The target was D-alanine--poly(phosphoribitol) ligase subunit 2 from Photorhabdus, with this sequence: MELEQQVLSIVNKIARKNVELDDEILKKNLIDSITTVDLILALQEEFDCHISATDAESILETPKSIINYLNSLK

The starting binder was a nanobody of 118 residues: QVQLQESGGGLVQAGGSLRLSCTTSGFTSDDYPGSWFRQAPGEEREFVGRIGRFGLNTRYADSVKGRFTISRDNAKNTFYLQMNSLKTEDTAVYYCAAYNLLLLEQYWGQGTQVTVSS

A model of the two together, with the target as the first chain:
């Protein structure tokens, strides 16, 4: 399964919405603060990565920014 | 009320295979990572393996790598431990567990006995 499909599946499940690659997850309030923590924890667990609080806003801006971050760790 | 129940334990000859199931209730199974642990008599409980909420990441203790596989079927609220190439050293009570990352709470099953005879 491609990384894009994996990230969208996780984001859609946690947000309980159909979120598209360029949707601004934080600015458009598609997730709240509790759900944001859940998303960070899910991404860290599923991809063996770290998302610091200081970087979270830029990383979680859209599903595309999440994918770009995960690709940068390769 | 969160509950986990193991099944599939039993007696099997060395070199054989066995599949354990962990059925969860009181939460949706994709809410938490799932884990398997084991405990032989007189030993401390030992980590066996873990699977992420979405089944994208698995990790295993070195002693079982290549022989055991963890999987999950979230539609059935169940995760599994497939044990192949069993050794007598694998004899233990096997426990499934689920960890609530937000509440920092671990939930345990009651255990199922696996006995590997030579």
């Amino acid at each position: 399964m491609e990384l894009e499909q994996q990230v969208l599946s996780i984001v859609n499940k946690i947000a309980r919405k159909n979120v598209e690659l360029d949707d601004e997850i934080l600015k458009k309030n598609l997730i709240d603060s509790i759900t944001t923590v859940d998303l960070i924890l899910a991404l860290q667990e599923e991809f063996d990565c770290h998302i610091s609080a200081t970087d979270a806003e830029s990383i979680l801006e859209t599903p595309k920014s999440i994918i770009n971050y995960l690709n940068s760790l390769k | 009320q969160v509950q986990l129940q193991e099944s599939g334990g039993g007696l099997v000859q060395a070199g054989g295979s066995l599949r354990l199931s962990c059925t969860t209730s009181g939460f949706t199974s994709d809410d938490y990572p799932g884990s398997w642990f084991r405990q032989a008599p007189g030993e401390e409980r030992e980590f066996v393996g873990r699977i992420g909420r979405f089944g994208l990441n698995t990790r295993y203790a070195d002693s079982v790598k290549g022989r055991f596989t963890i999987s999950r079927d979230n539609a059935k609220n169940t995760f599994y431990l497939q044990m192949n190439s069993l050794k007598t050293e694998d004899t233990a009570v096997y426990y499934c567990a689920a960890y609530n990352l937000l509440l920092l709470e671990q939930y345990w099953g009651q255990g199922t006995q696996v006995t590997v005879s030579s």

The site was mostly helical, mixing hydrophobic target residues (I10, I14, V37, L41, F47) with charged ones (K13, D38, E45, E46 and, in a loop, D48). The nanobody reached it with all three CDR loops, and its residues are numbered sequentially here, without an antibody scheme. All the structures and binding effects described were computed, and none was measured. Each variant was made from the current lead, initially the starting design, and compared with it.

P33K put a lysine in CDR1, where proline had rested against the target's E45. It ranked far worse, and the model could not place the binder reliably. Lysine beside glutamate looks attractive, but the long side chain probably did not fit the space.

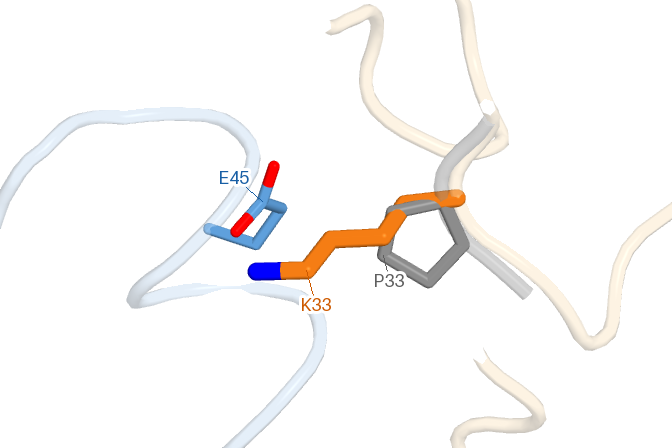
P33K is laid onto the earlier pose beside target E45, with the old side chain gray, the new one orange and the target residue blue. Throughout, dashed lines are the polar contacts of just the one model drawn; a bond that most other predictions lack is treated as absent in the text.

F54G removed a CDR2 ring that lay against target I10, K13, I14 and E46, at a position whose backbone also hydrogen-bonded to E46. The mutation was predicted to impair binding severely. No dependable pose remained, presumably because glycine left the hydrophobic patch uncovered and loosened the loop.

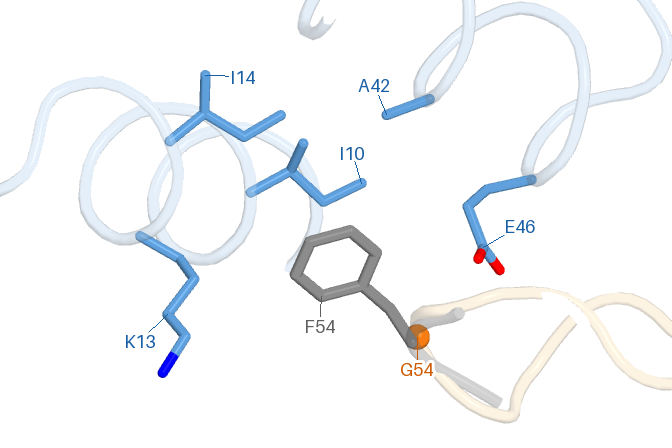
F54G is overlaid on the earlier pose among target I10, K13, I14, A42 and E46.

G52S added a small side chain to a CDR2 glycine that only grazed target E45 and E46. This variant ranked far better and became the current lead. The serine packed against E45 and hydrogen-bonded to E46, while binder G55 gained a backbone hydrogen bond to E46. Securing that glutamate apparently outweighed the loss of binder P33's packing and R50's salt bridge with E45, and of binder L101's contact with target L41.

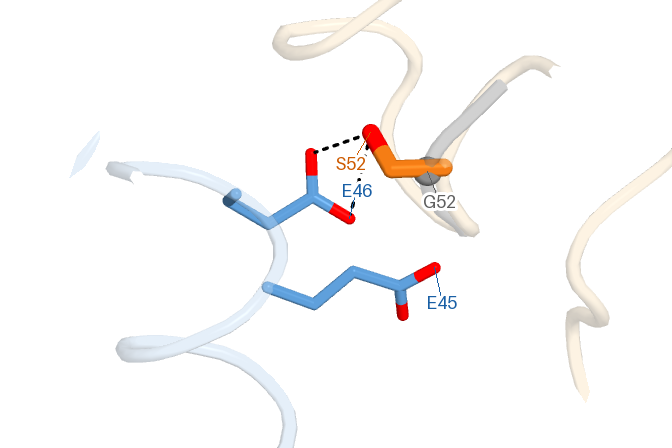
G52S is shown with target E45 and E46.

F54E placed a carboxylate where the ring had met target I10, K13, I14 and E46. By the model, it was much less likely to bind, and its placement was uncertain. Any attraction to K13 was probably outweighed by putting a negative charge against the isoleucines and near E46.

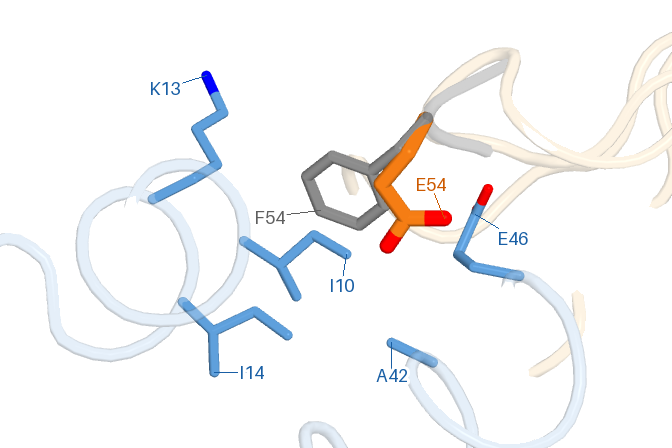
F54E is superposed on the earlier pose with target I10, K13, I14, A42 and E46.

L56Y enlarged a CDR2 leucine that touched target Q6, E46 and F47. The ranking hardly moved, so leucine stayed. Tyrosine kept Q6, E46 and the backbone hydrogen bond to E46 but exchanged F47 for I10, seemingly an even trade.

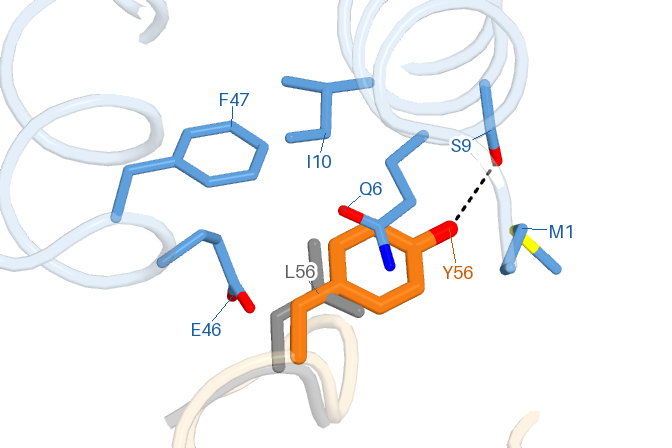
L56Y appears with target residues including Q6, I10, E46 and F47.

F54I offered target I10, K13, I14 and E46 a branched aliphatic side chain in place of the ring. It was far inferior by the score and gave no trustworthy pose. Hydrophobicity alone seemed insufficient, perhaps because isoleucine lacks phenylalanine's reach and flat face.

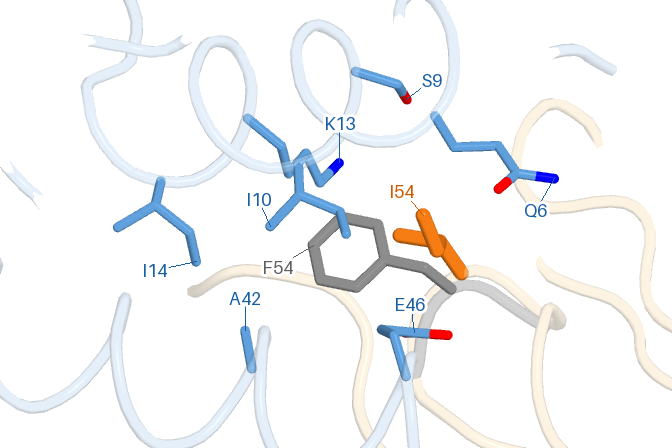
F54I is shown with target residues including I10, K13, I14 and E46.

F54K+N57Y changed the same ring along with a CDR2 asparagine that hydrogen-bonded to the backbone of target E45 and leaned on E46. The pair was expected to reduce affinity sharply, and the model settled on no clear complex. Either the lost ring or the lost amide could have been responsible, and this variant could not separate them.

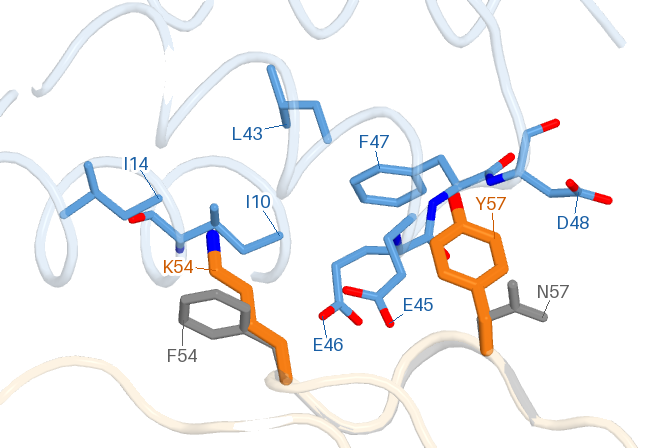
F54K+N57Y is laid onto the earlier pose near target I10, I14, E45, E46 and F47.

R53K exchanged one positive residue for another in CDR2, where arginine formed a salt bridge with target D38 and a backbone hydrogen bond to E46. It ranked far worse. Lysine kept the backbone bond but missed D38, and binder G55 lost its bond to E46. The salt bridge probably depended on the length and geometry of arginine as well as its charge.

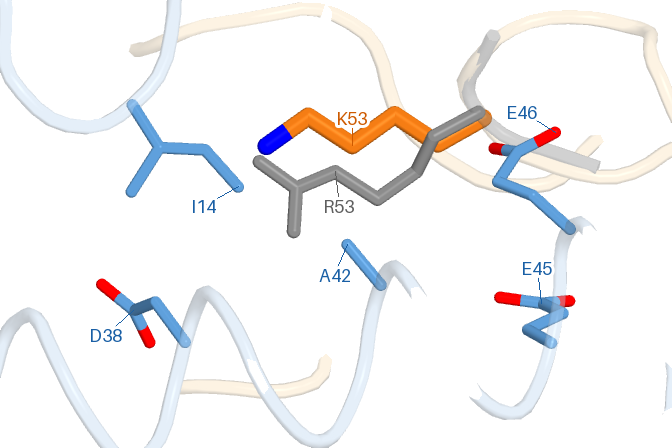
R53K is shown among target I14, D38, A42, E45 and E46.

D31Y replaced a CDR1 aspartate that only brushed target K13. Predicted binding was essentially unchanged, and the mutation was not kept. The tyrosine lay against K13, binder R50 regained its salt bridge with target E45, and binder R53 touched target A42. The contacts did not explain why these additions brought no benefit.

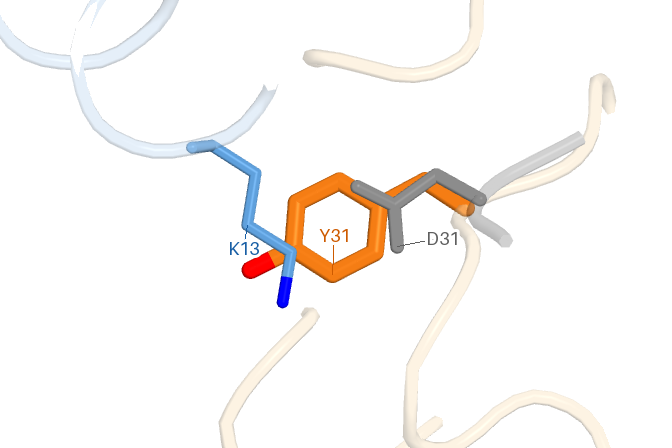
D31Y appears beside target K13.

F54K, now on its own, put lysine in the ring's place against target I10, K13, I14 and E46. The model judged it much less likely to bind and found no convincing pose. A flexible, charged chain was probably a poor match for the isoleucines and for K13. This mutation could account for the earlier double variant's result, leaving the effect of N57Y unknown.

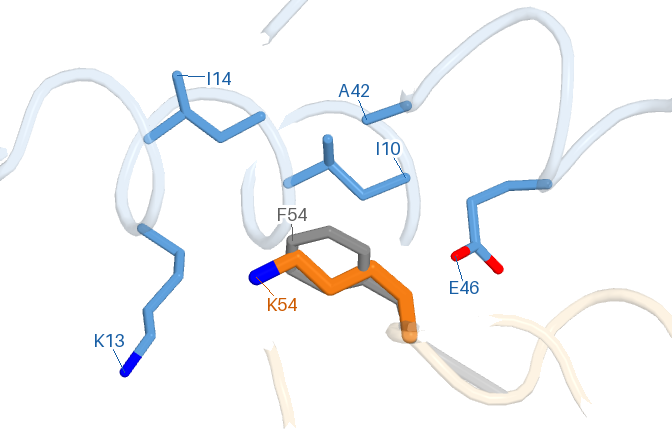
F54K is overlaid on the earlier pose with target I10, K13, I14, A42 and E46.

F54V substituted a compact hydrophobic residue for the ring covering that same patch. It was predicted to impair binding greatly, with no reliable placement. Like isoleucine, valine probably could not span the surface around target I10 and I14.

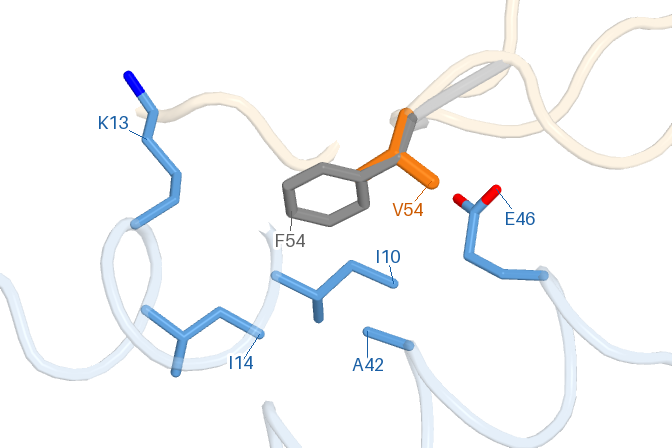
F54V is superposed on the earlier pose among target I10, K13, I14, A42 and E46.

P33T changed the CDR1 proline, which in the current lead made only glancing contact with target E45. It was far superior by the score and was carried forward with G52S. Threonine hydrogen-bonded to E45, as did the backbone of binder R53, while binder S52 and L102 gained packing on target E46 and V37, respectively. A short hydroxyl side chain seemed to suit this spot, giving the glutamate a donor that proline lacked without the length of lysine.

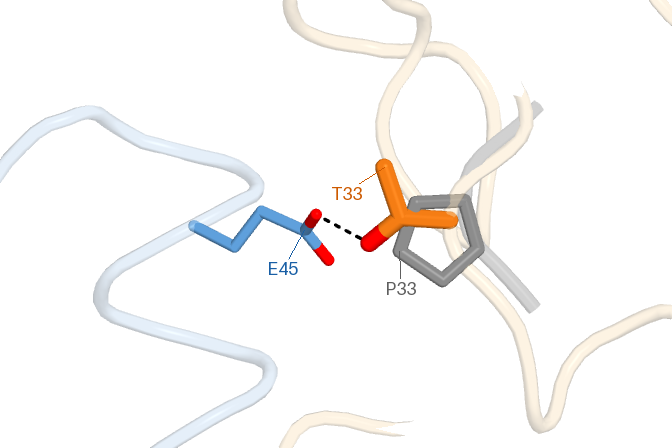
P33T is shown next to target E45.

R53L took the charge from the arginine that paired with target D38 and made backbone hydrogen bonds with E45 and E46. Affinity was expected to fall steeply. Leucine retained only the bond to E46, and the binder shifted. Its F54 left target K13 and I14 and picked up M1 and Q6, its T33 lost target E45, and its D31 gained a salt bridge with target K13. This suggested that the arginine helped hold the whole interface in register.

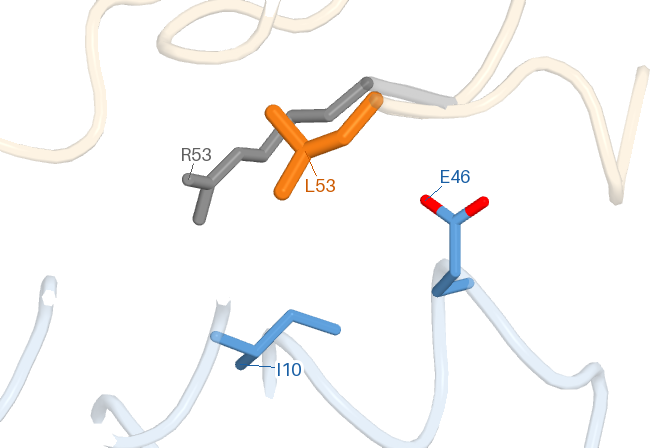
R53L is shown with target I10 and E46, with the old binder laid onto the new pose.

S52G returned position 52 to glycine, removing the serine that packed on target E45 and E46 and hydrogen-bonded to the latter. It ranked far worse, and the pose became uncertain. The serine's hold on the glutamates apparently still mattered with threonine at binder position 33.

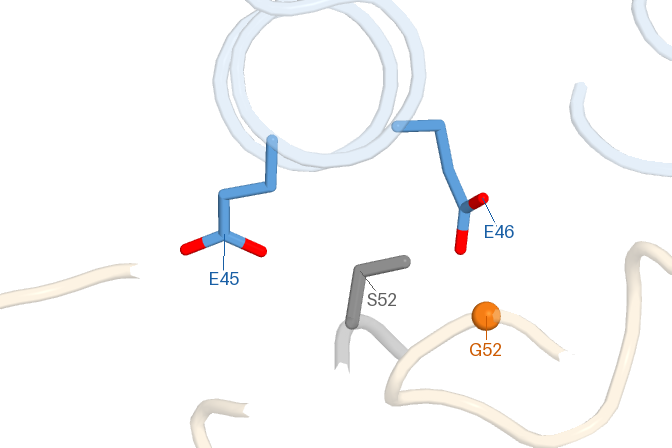
S52G appears with target E45 and E46.

S52N+F54V put an amide in place of that serine and a valine in place of the ring on target I10, K13, I14 and E46. This variant was much inferior by the score and could not be positioned with confidence. F54V had already been very damaging alone, so little could be inferred about asparagine at 52.

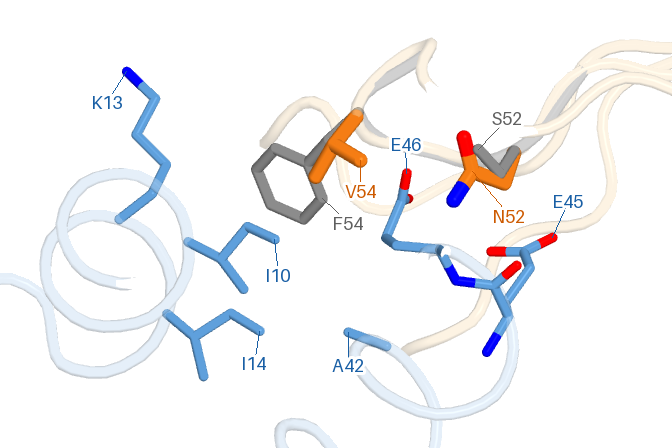
S52N+F54V is laid onto the earlier pose with target I10, K13, I14, A42, E45 and E46.

S29F+T33S altered two CDR1 residues, a serine with no consistent target contact and the threonine bonded to target E45. Together they were predicted to improve binding, and the variant became the current lead. F29 made no lasting contact either, while S33 kept the hydrogen bond. Elsewhere, binder R53 gained packing on target I14, binder R59 a salt bridge with target D48, and binder L101 contact with target L41. The smaller serine may have let the loops settle closer, but neither mutation was tested alone.

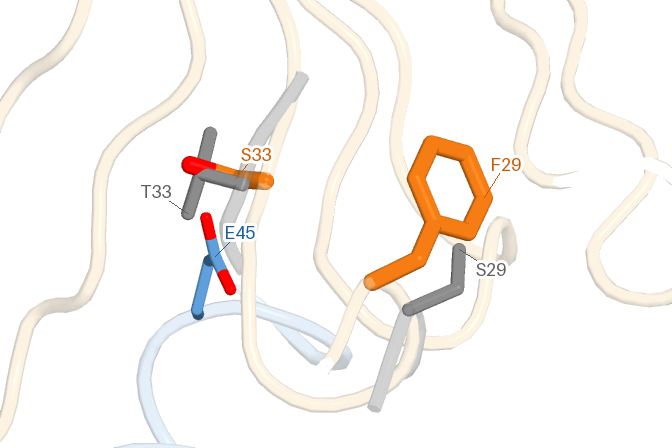
S29F+T33S is shown with target E45.

R53H put an imidazole where arginine touched target I14, paired with D38 and made backbone bonds with E45 and E46. By the model, binding became far less likely, and no well-defined pose emerged. Histidine is shorter and mostly neutral, so it probably could not maintain the link to D38.

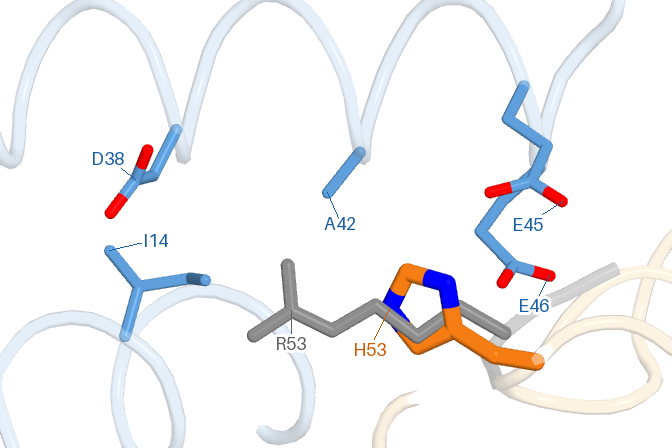
R53H appears among target I14, D38, A42, E45 and E46.

S33Y swapped the serine bonded to target E45 for a residue carrying its hydroxyl on a ring. It ranked worse. Tyrosine lay against E45 without the hydrogen bond, binder R53 lost its contact with target I14 and its backbone bond with E45, and binder L101 left target L41. The ring probably carried the hydroxyl too far out and crowded its neighbors.

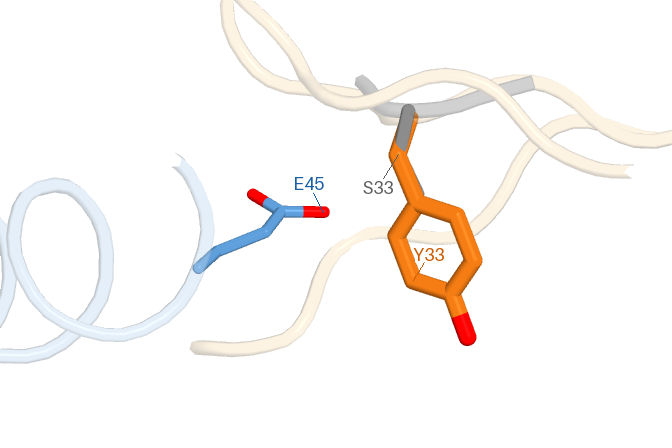
S33Y is shown beside target E45.

The best design overall was S29F+P33S+G52S, which ranked far better than the start and had a confidently predicted interface. Its sequence was: QVQLQESGGGLVQAGGSLRLSCTTSGFTFDDYSGSWFRQAPGEEREFVGRISRFGLNTRYADSVKGRFTISRDNAKNTFYLQMNSLKTEDTAVYYCAAYNLLLLEQYWGQGTQVTVSS

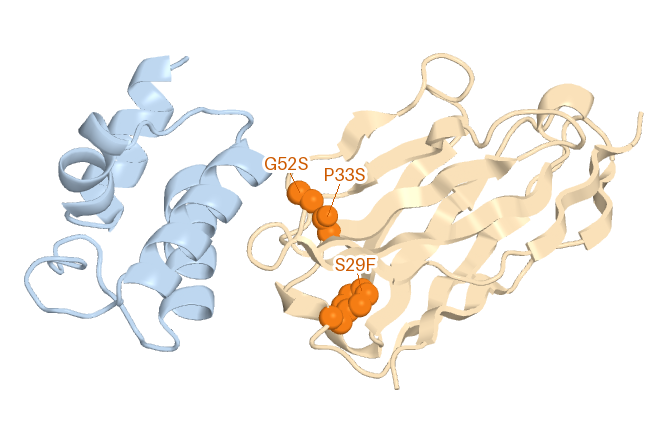
The whole final complex is shown with the target pale blue, the binder pale orange and the side chains changed by S29F+P33S+G52S as orange spheres.

For this target, the predictions favored an interface built around CDR2. They called for phenylalanine at binder position 54, covering the patch around target I10 and I14, and arginine at 53, reaching target D38. They also favored small hydroxyl side chains facing the target's adjacent glutamates: serine at 52 for E46, and serine or threonine at 33 for E45. Position 56 accepted leucine or tyrosine, and 31 aspartate or tyrosine. Around this core, binder D30 and R59 paired with target K13 and D48, binder N57 bonded to the backbone of target E45, and binder L101 and L102 covered target L41 and V37, although none of these was tested in isolation.

The predictions argued against glycine, branched aliphatic or charged residues at 54, against lysine, leucine or histidine at 53, against glycine at 52, and against long or bulky side chains at 33. Matching the target's charge or hydrophobicity was not enough in the model, which appeared to require a suitable length and shape as well.